# Nanobody design against a Pseudomonadota stress responsive protein

Target, a stress responsive protein from Pseudomonadota (possibly one domain of it): MIKHIVLWRLKNKADVARVKQELESMRGKIPGLLSLEVGVNFAESSPVDLGLYTEFSDRAALNAYSDHPVHVPVKQAVGGLIQDRWVLDYEV

Starting nanobody, numbered sequentially along the chain: DVQLQESGGGLVQAGGSLRLSCAASGSISDFYLVGWWRQAPGKEREFVARILDDGSILLADSVKGRFTISIDSAENTLALQMNRLKPEDTAVYYCFAYDGAVYWGQGTQVTVSS

A model of the two together, with the target as the first chain:
Amino acid sequence: MIKHIVLWRLKNKADVARVKQELESMRGKIPGLLSLEVGVNFAESSPVDLGLYTEFSDRAALNAYSDHPVHVPVKQAVGGLIQDRWVLDYEV
Amino acid sequence: DVQLQESGGGLVQAGGSLRLSCAASGSISDFYLVGWWRQAPGKEREFVARILDDGSILLADSVKGRFTISIDSAENTLALQMNRLKPEDTAVYYCFAYDGAVYWGQGTQVTVSS
């Protein structure tokens, strides 16, 4: 099982709800994407505004997700709103 | 077996308008996502616009404010209204649909002359 975690700082924190909605629109629509959770930061000391937690069946599913037709429009919609992005991929 | 057929492409001068239509052999309401992509010569296919099954619409930044995507449920067609066309919009436009499998139309050429 592959975990793909992405954390973002947004250019404008007012966009958090929009980014969360766009990310959640992918739930249940991509083969091999087993779990999707979007969390909004509540800690004042954190540089992060929100994060995406995803689980994939294998590395091939993660690779297919990158350019998947459900995912590409979401990447484009949120990409202009992002100031910083951090990614952690690991296998369990 | 889903078949998609585009129509409405053609030659238009910059600043003009075109309306593309996509007829589907199956019900458009049965897809998770329907939309339009385009491919310019020498470039990769790029996203233009899509509608999700919950009715939410998304347009690429390059066409936002100029293009409108819609579904005509009575005619079972997907439409793309393209206004204020630019030479950069010149491409083959593909209808696509997704229900767990991906379906593409054959494409319709849109050419915008300056």

All structures here are modelled, and every statement about binding is a prediction drawn from those models, not a measurement.

## CDR3 and the target loops at K29 and H68

Step 1 makes Y98H and G100Y in the binder's CDR3, and the result is a large predicted loss. In the starting design, Y98 hydrogen bonds to the target's K29 backbone and to H68, while resting against H68 and V70. Binder G100 only grazes target P31. The variant cannot be placed reliably, so its contacts are unknown. Histidine may be too short to span the two loops as tyrosine does, but the substitutions are not separated here. The starting design remains the current lead.

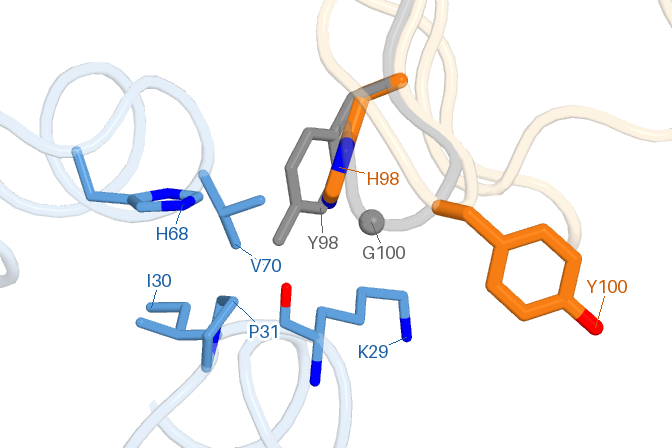
Y98H and G100Y laid onto the starting pose near target K29, P31, H68 and V70, with old side chains gray, new ones orange and target residues blue. Here and below, any dashes link polar atoms that lie close in one sampled model; the description keeps to bonds found in a majority of the models.

Step 2 combines L52A in CDR2 with F96L and Y98I in CDR3, and it ranks better. Binder position 52 gives up a faint contact with target S25, and L96 sits against target P69 as the phenylalanine did. I98 has no hydroxyl and loses the hydrogen bonds, lying instead on the target's P69 and V70. Elsewhere, the binder's V102 reaches P69, its framework W37 trades target V72 for P73, and its K64 is no longer near the like charge of target R18. A better nonpolar fit around the prolines may explain the gain, though no single substitution can be credited. All three carry forward.

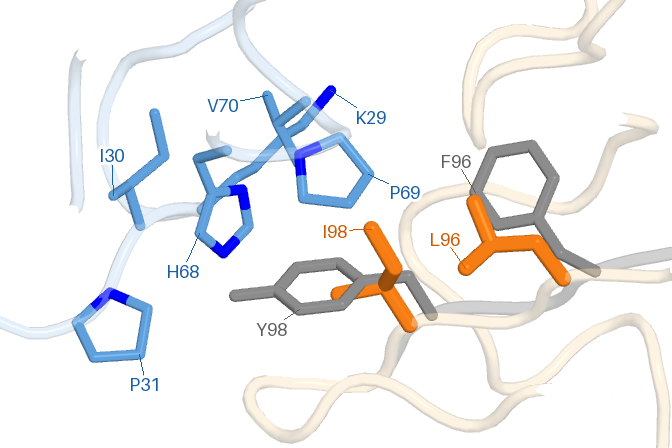
Y98I and F96L beside target K29, H68, P69 and V70.

Step 3 makes the reversion I98Y alone and is predicted to bind more tightly. The tyrosine recovers its hydrogen bonds to the target's K29 backbone and H68, and lies against H68 and V70. This outweighs any cost of binder K64 returning to the vicinity of target R18. The site seems to suit a ring that covers nonpolar surface and carries a polar tip. It also appears that step 2 gained in spite of Y98I. The new lead differs from the start only by L52A and F96L.

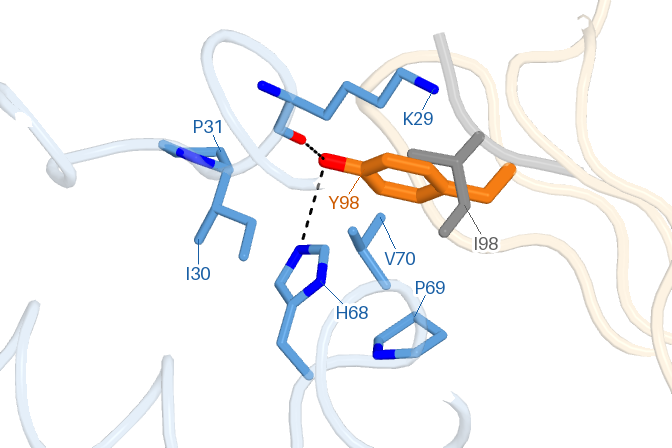
I98Y with target K29, H68, P69 and V70.

In step 4, Y32D in CDR1 and Y98F rank far worse. Binder Y32 had leaned on target K29, whereas the short aspartate makes no lasting contact, despite a charge that could complement the lysine. F98 keeps a ring against the target's K29, H68 and V70 but cannot make the hydrogen bonds. The approach of binder K64 to target R18 disappears again, without rescuing the design. The missing hydroxyl is a plausible cause, as is the lost cover over K29, and neither substitution is kept.

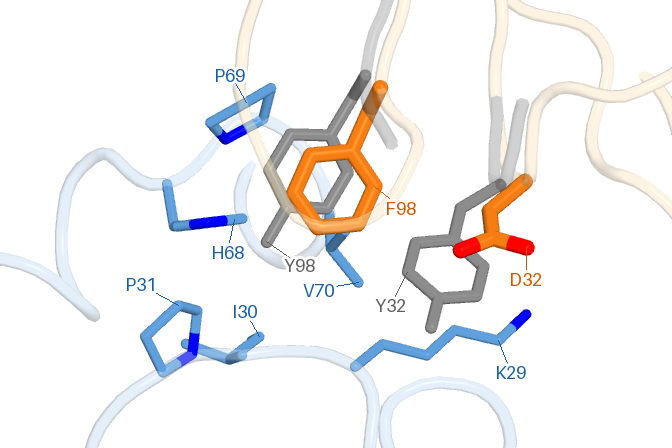
Y98F and Y32D near target K29, P31, H68 and V70.

## The binder face over P69 and the P73 helix

Step 5 introduces L33G in CDR1, R50I in CDR2 and V102I in CDR3, and the predicted effect is strongly negative. In the current lead, L33 brushes the target's P69 and V70, R50 lies against P73, and V102 meets P69. No dependable binding arrangement emerges for the variant. Glycine removes a side chain and can loosen a loop, while isoleucine lacks arginine's reach and charge, so there is more than one possible cause. The lead is unchanged.

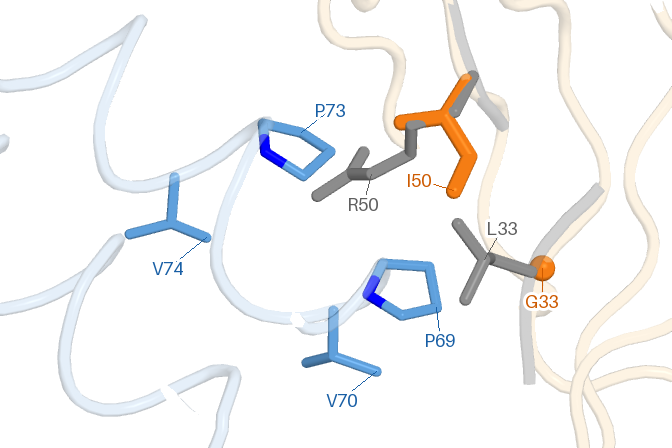
R50I and L33G laid onto the earlier pose, by target P69, V70, P73 and V74.

Step 6 takes V102I by itself, and predicted binding is about the same. Isoleucine contacts target P69 just as valine does, so the extra carbon seems to fit without adding anything useful. This shifts suspicion for step 5 toward L33G, R50I or their combination. The lead keeps V102.

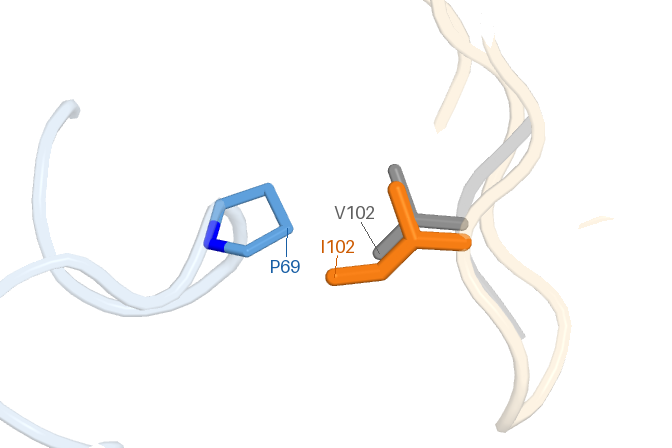
V102I next to target P69.

With R50I and Y98F, step 7 is predicted to bind much more weakly. The pair replaces the binder arginine that rests on target P73 and removes the hydroxyl that bonds to the K29 backbone and H68. The modelled placement is too uncertain to read new contacts from. Each substitution has already appeared in a large predicted loss, but neither has been tried alone, and both are dropped.

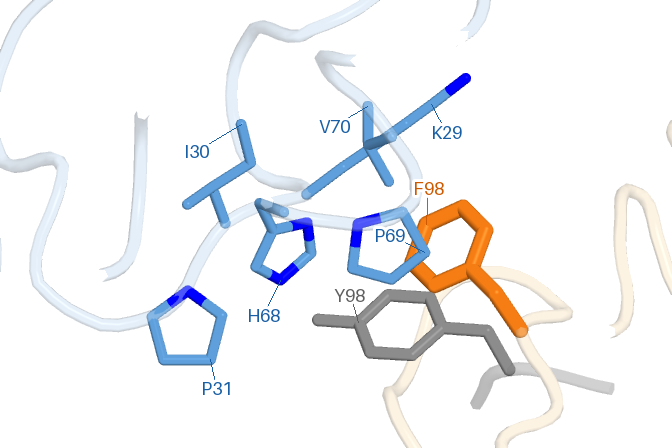
Y98F among target K29, H68, P69 and V70.

Step 8 pairs Y32E with L58Y in CDR2, for a large predicted loss. The lead's Y32 touches target K29, and its L58 sits on the helix at target P73 and A77. The variant has no trustworthy docked position. Those small nonpolar helix residues may suit a compact aliphatic partner better than a long aromatic one. Glutamate at 32 also gives no sign of benefiting from the nearby lysine, although its own effect is unresolved. The current lead stays.

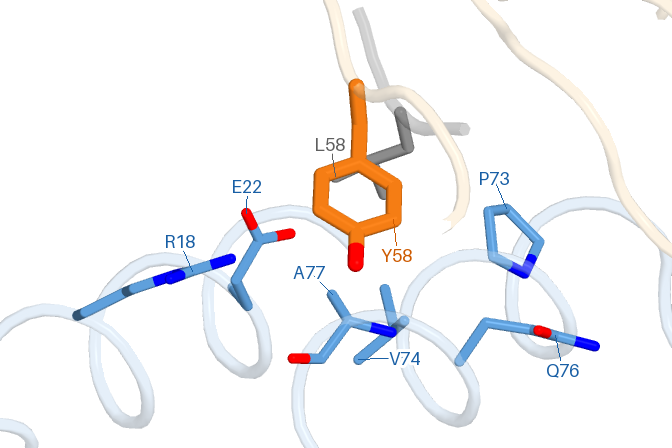
L58Y beside target E22, P73, V74 and A77.

Step 9, carrying L33K, L58Y and Y98T, ranks far worse as well. It puts a charge where binder L33 skims target P69 and V70, and again enlarges the side chain facing P73 and A77. Threonine retains a hydroxyl at binder position 98, but is probably too short to deliver it to the target's K29 backbone and H68. With no reliable model of the complex, these remain possibilities, and none of the substitutions is retained.

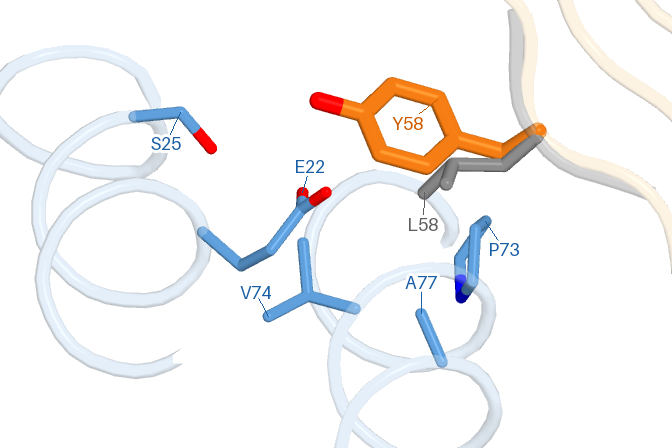
L58Y laid onto the earlier pose, facing target E22, P73, V74 and A77.

For step 10, the substitutions are Y32L and R50S, and the predicted effect is sharply negative. The binder residues replaced had contacted target K29 and P73, respectively, and where their replacements sit cannot be established. Every variant that replaces R50 has now fared badly, always alongside other changes. Arginine's long carbon chain may cover the proline in a way that serine and isoleucine cannot. Its charge could matter too, since in the starting design it forms a salt bridge with target E22. The lead keeps both original residues.

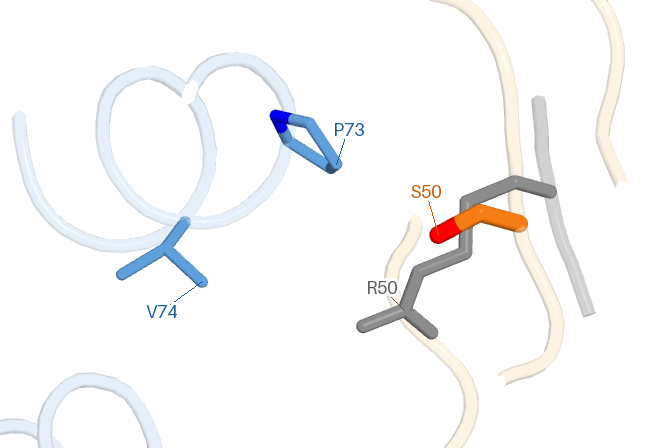
R50S near target P73 and V74.

Step 11 makes L58R and L96Y and is predicted to bind far more weakly. Both binder leucines face nonpolar surface in the lead, L58 at target P73 and A77, and L96 at target P69. The variant does not settle into a credible complex. Arginine brings a charge to the first patch, and tyrosine brings bulk and a hydroxyl to the second. Since phenylalanine was accommodated at 96 in the starting design, a ring alone is an unlikely explanation. Neither change carries forward.

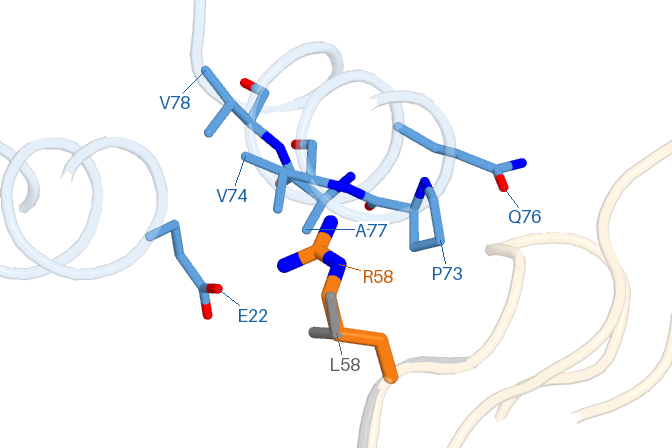
L58R laid onto the earlier pose, near target E22, P73, Q76 and A77.

L33R and L58K make up step 12, another large predicted loss. Positive charges replace the binder leucine at the edge of target P69 and V70 and the one over P73 and A77. The variant's position is again uncertain. Burying a charge against such residues would cost it water without supplying a partner, which may be the difficulty at either site. The lead is unchanged.

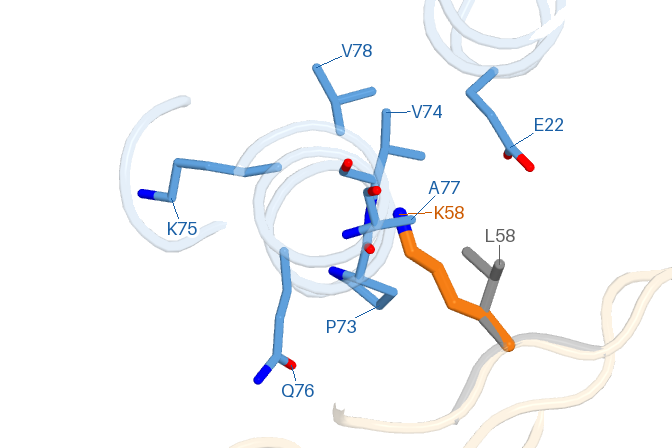
L58K laid onto the earlier pose, near target E22, P73, K75 and A77.

Step 13 tries L96A with V102R and ranks much worse. In the lead, both binder positions press against target P69, but the variant yields no convincing bound structure. Alanine would leave less side chain to cover the proline, and arginine would put a long, charged group beside it. Together with the neutral step 6, this suggests that P69 prefers medium-sized nonpolar neighbours. L96 and V102 stay.

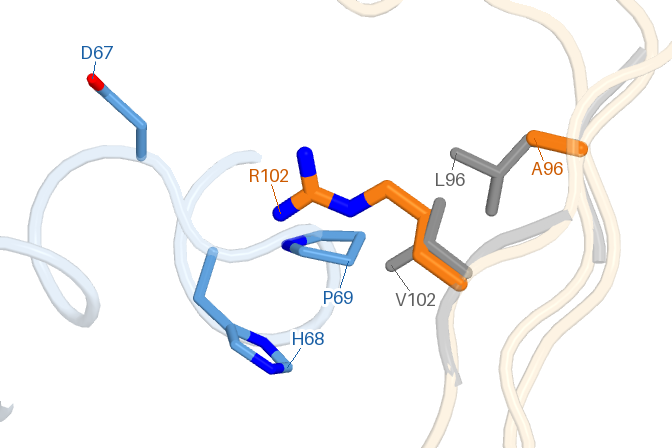
V102R and L96A around target D67, H68 and P69.

## The G28–P31 loop and the CDR2 contacts

Step 14 brings together Y32L and G100Y, and the design is predicted to bind more tightly. Binder G100 had no persistent contact in the lead. Y100 now hydrogen bonds to the target's G28 backbone and lies against K29 and P31, while L32 keeps only a light touch on K29. The added contacts make Y100 the likelier source of the gain, although it is not isolated. Both substitutions enter the current lead.

Each appeared earlier in a large predicted loss, which now points toward their partners, Y98H in step 1 and R50S in step 10. The surrounding sequences differ, so this is only an inference.

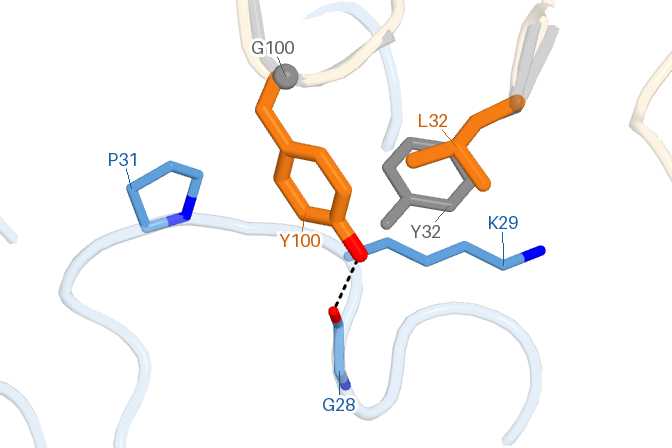
G100Y and Y32L with target G28, K29 and P31.

Step 15 makes D53E and L58W in CDR2, along with Y100M, and the predicted loss is large. Binder E53 preserves the salt bridge that D53 made with target K29. L58, which in this lead covers the target's P73, V74 and A77, gives way to a tryptophan that keeps A77 but leaves the other two and touches R18. M100 still lies on target K29 and P31 but loses the bond to G28, and binder L33 loses its contact with V70. Poorer helix coverage and the missing hydrogen bond could both contribute. The set is dropped.

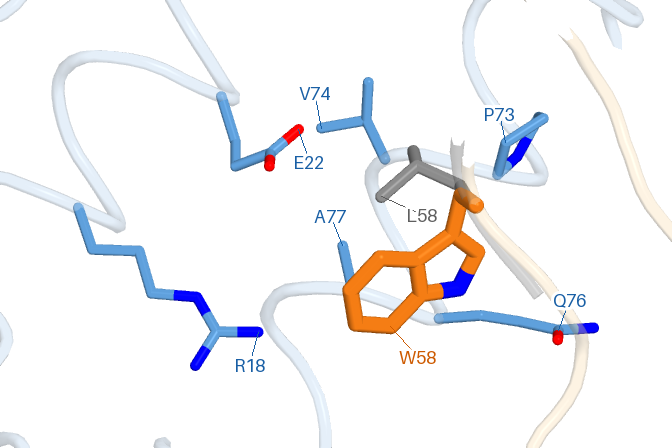
L58W beside target R18, P73, V74 and A77.

In step 16, L96I and Y100T rank worse. Binder I96 maintains the contact with target P69, which binder Y98 now also touches. T100, however, holds on to none of the tyrosine's partners, target G28, K29 and P31. A hydroxyl on so short a side chain apparently cannot reach the loop. That is the more visible explanation, though a cost from isoleucine's different branching is not excluded. The lead retains L96 and Y100.

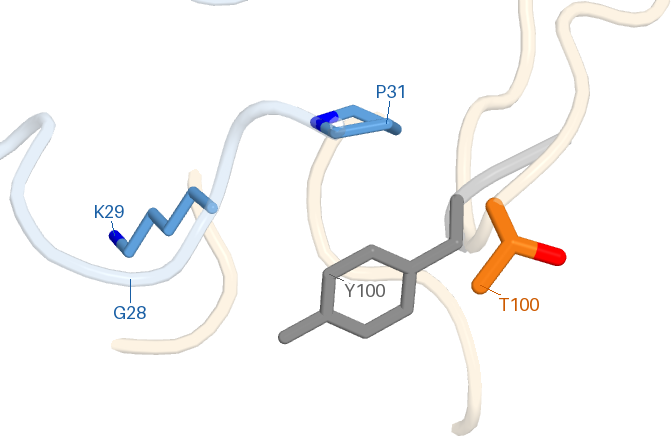
Y100T near target G28, K29 and P31.

Step 17 combines A52L with L58I and gives a predicted gain. Binder A52 made no regular contact, whereas the restored leucine rests against target K29, rather than grazing S25 as it did at the start. I58 keeps the target's P73 and A77 and gives up V74. Leucine may help by covering the nonpolar stem of the lysine, while isoleucine remains compact enough for the helix. Their shares cannot be separated, and both are kept.

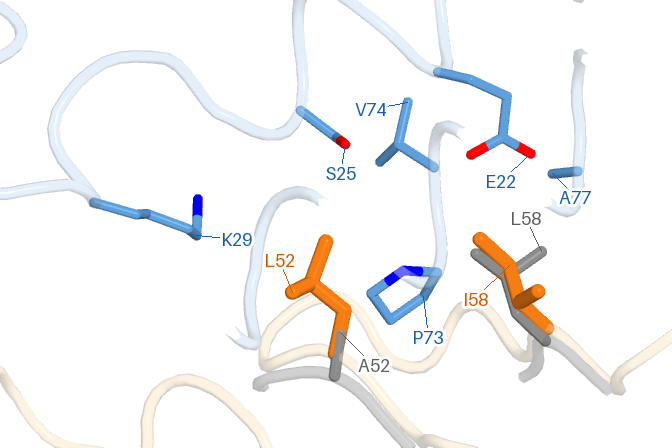
L58I and A52L with target S25, K29, P73 and A77.

## The interface as a whole

The step 17 design is the best overall. It ranks far better than the start, and its interface is modelled with confidence. Its net substitutions are Y32L, L58I, F96L and G100Y, since positions 52 and 98 have returned to their original residues.

Final nanobody: DVQLQESGGGLVQAGGSLRLSCAASGSISDFLLVGWWRQAPGKEREFVARILDDGSIILADSVKGRFTISIDSAENTLALQMNRLKPEDTAVYYCLAYDYAVYWGQGTQVTVSS

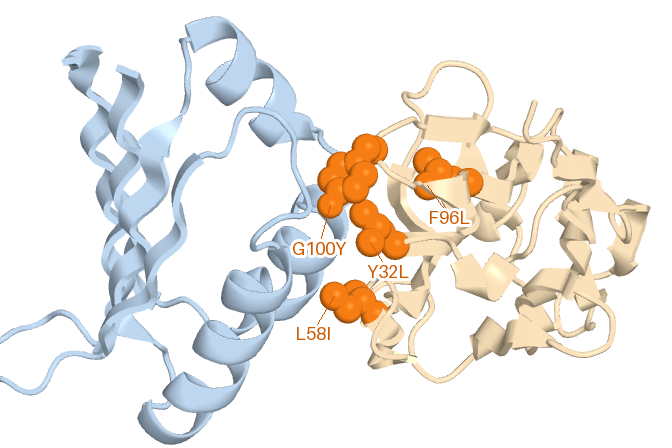
The whole final complex, with the target pale blue, the binder pale orange and side chains that differ from the start shown as orange spheres.

At the target's G28–P31 loop and neighbouring H68, the predictions favor tyrosines at binder positions 98 and 100. Y98 hydrogen bonds to the K29 backbone and H68, and Y100 bonds to the G28 backbone while covering K29 and P31. The preference at 98 has the most direct support, from a single substitution. Target K29 also takes a salt bridge from binder D53 and nonpolar contact from L52.

From target P69 to A77, the predictions favor mostly nonpolar cover. That means binder L96 and valine or isoleucine at 102 against P69, L33 beside V70, and a compact isoleucine or leucine at 58 over P73 and A77. Binder R50 is worth keeping against P73, as are the framework residues W37 and F47, which contact this region but were never varied.

The predictions disfavor bulky aromatic or positively charged residues at binder position 58, positive charges at 33 or 102, acids at 32, and short replacements for R50 or L96. They also disfavor removing the hydroxyl or the reach of either CDR3 tyrosine at 98 and 100. Most of these cautions come from combined substitutions, so they are firmer as a pattern than for any one residue.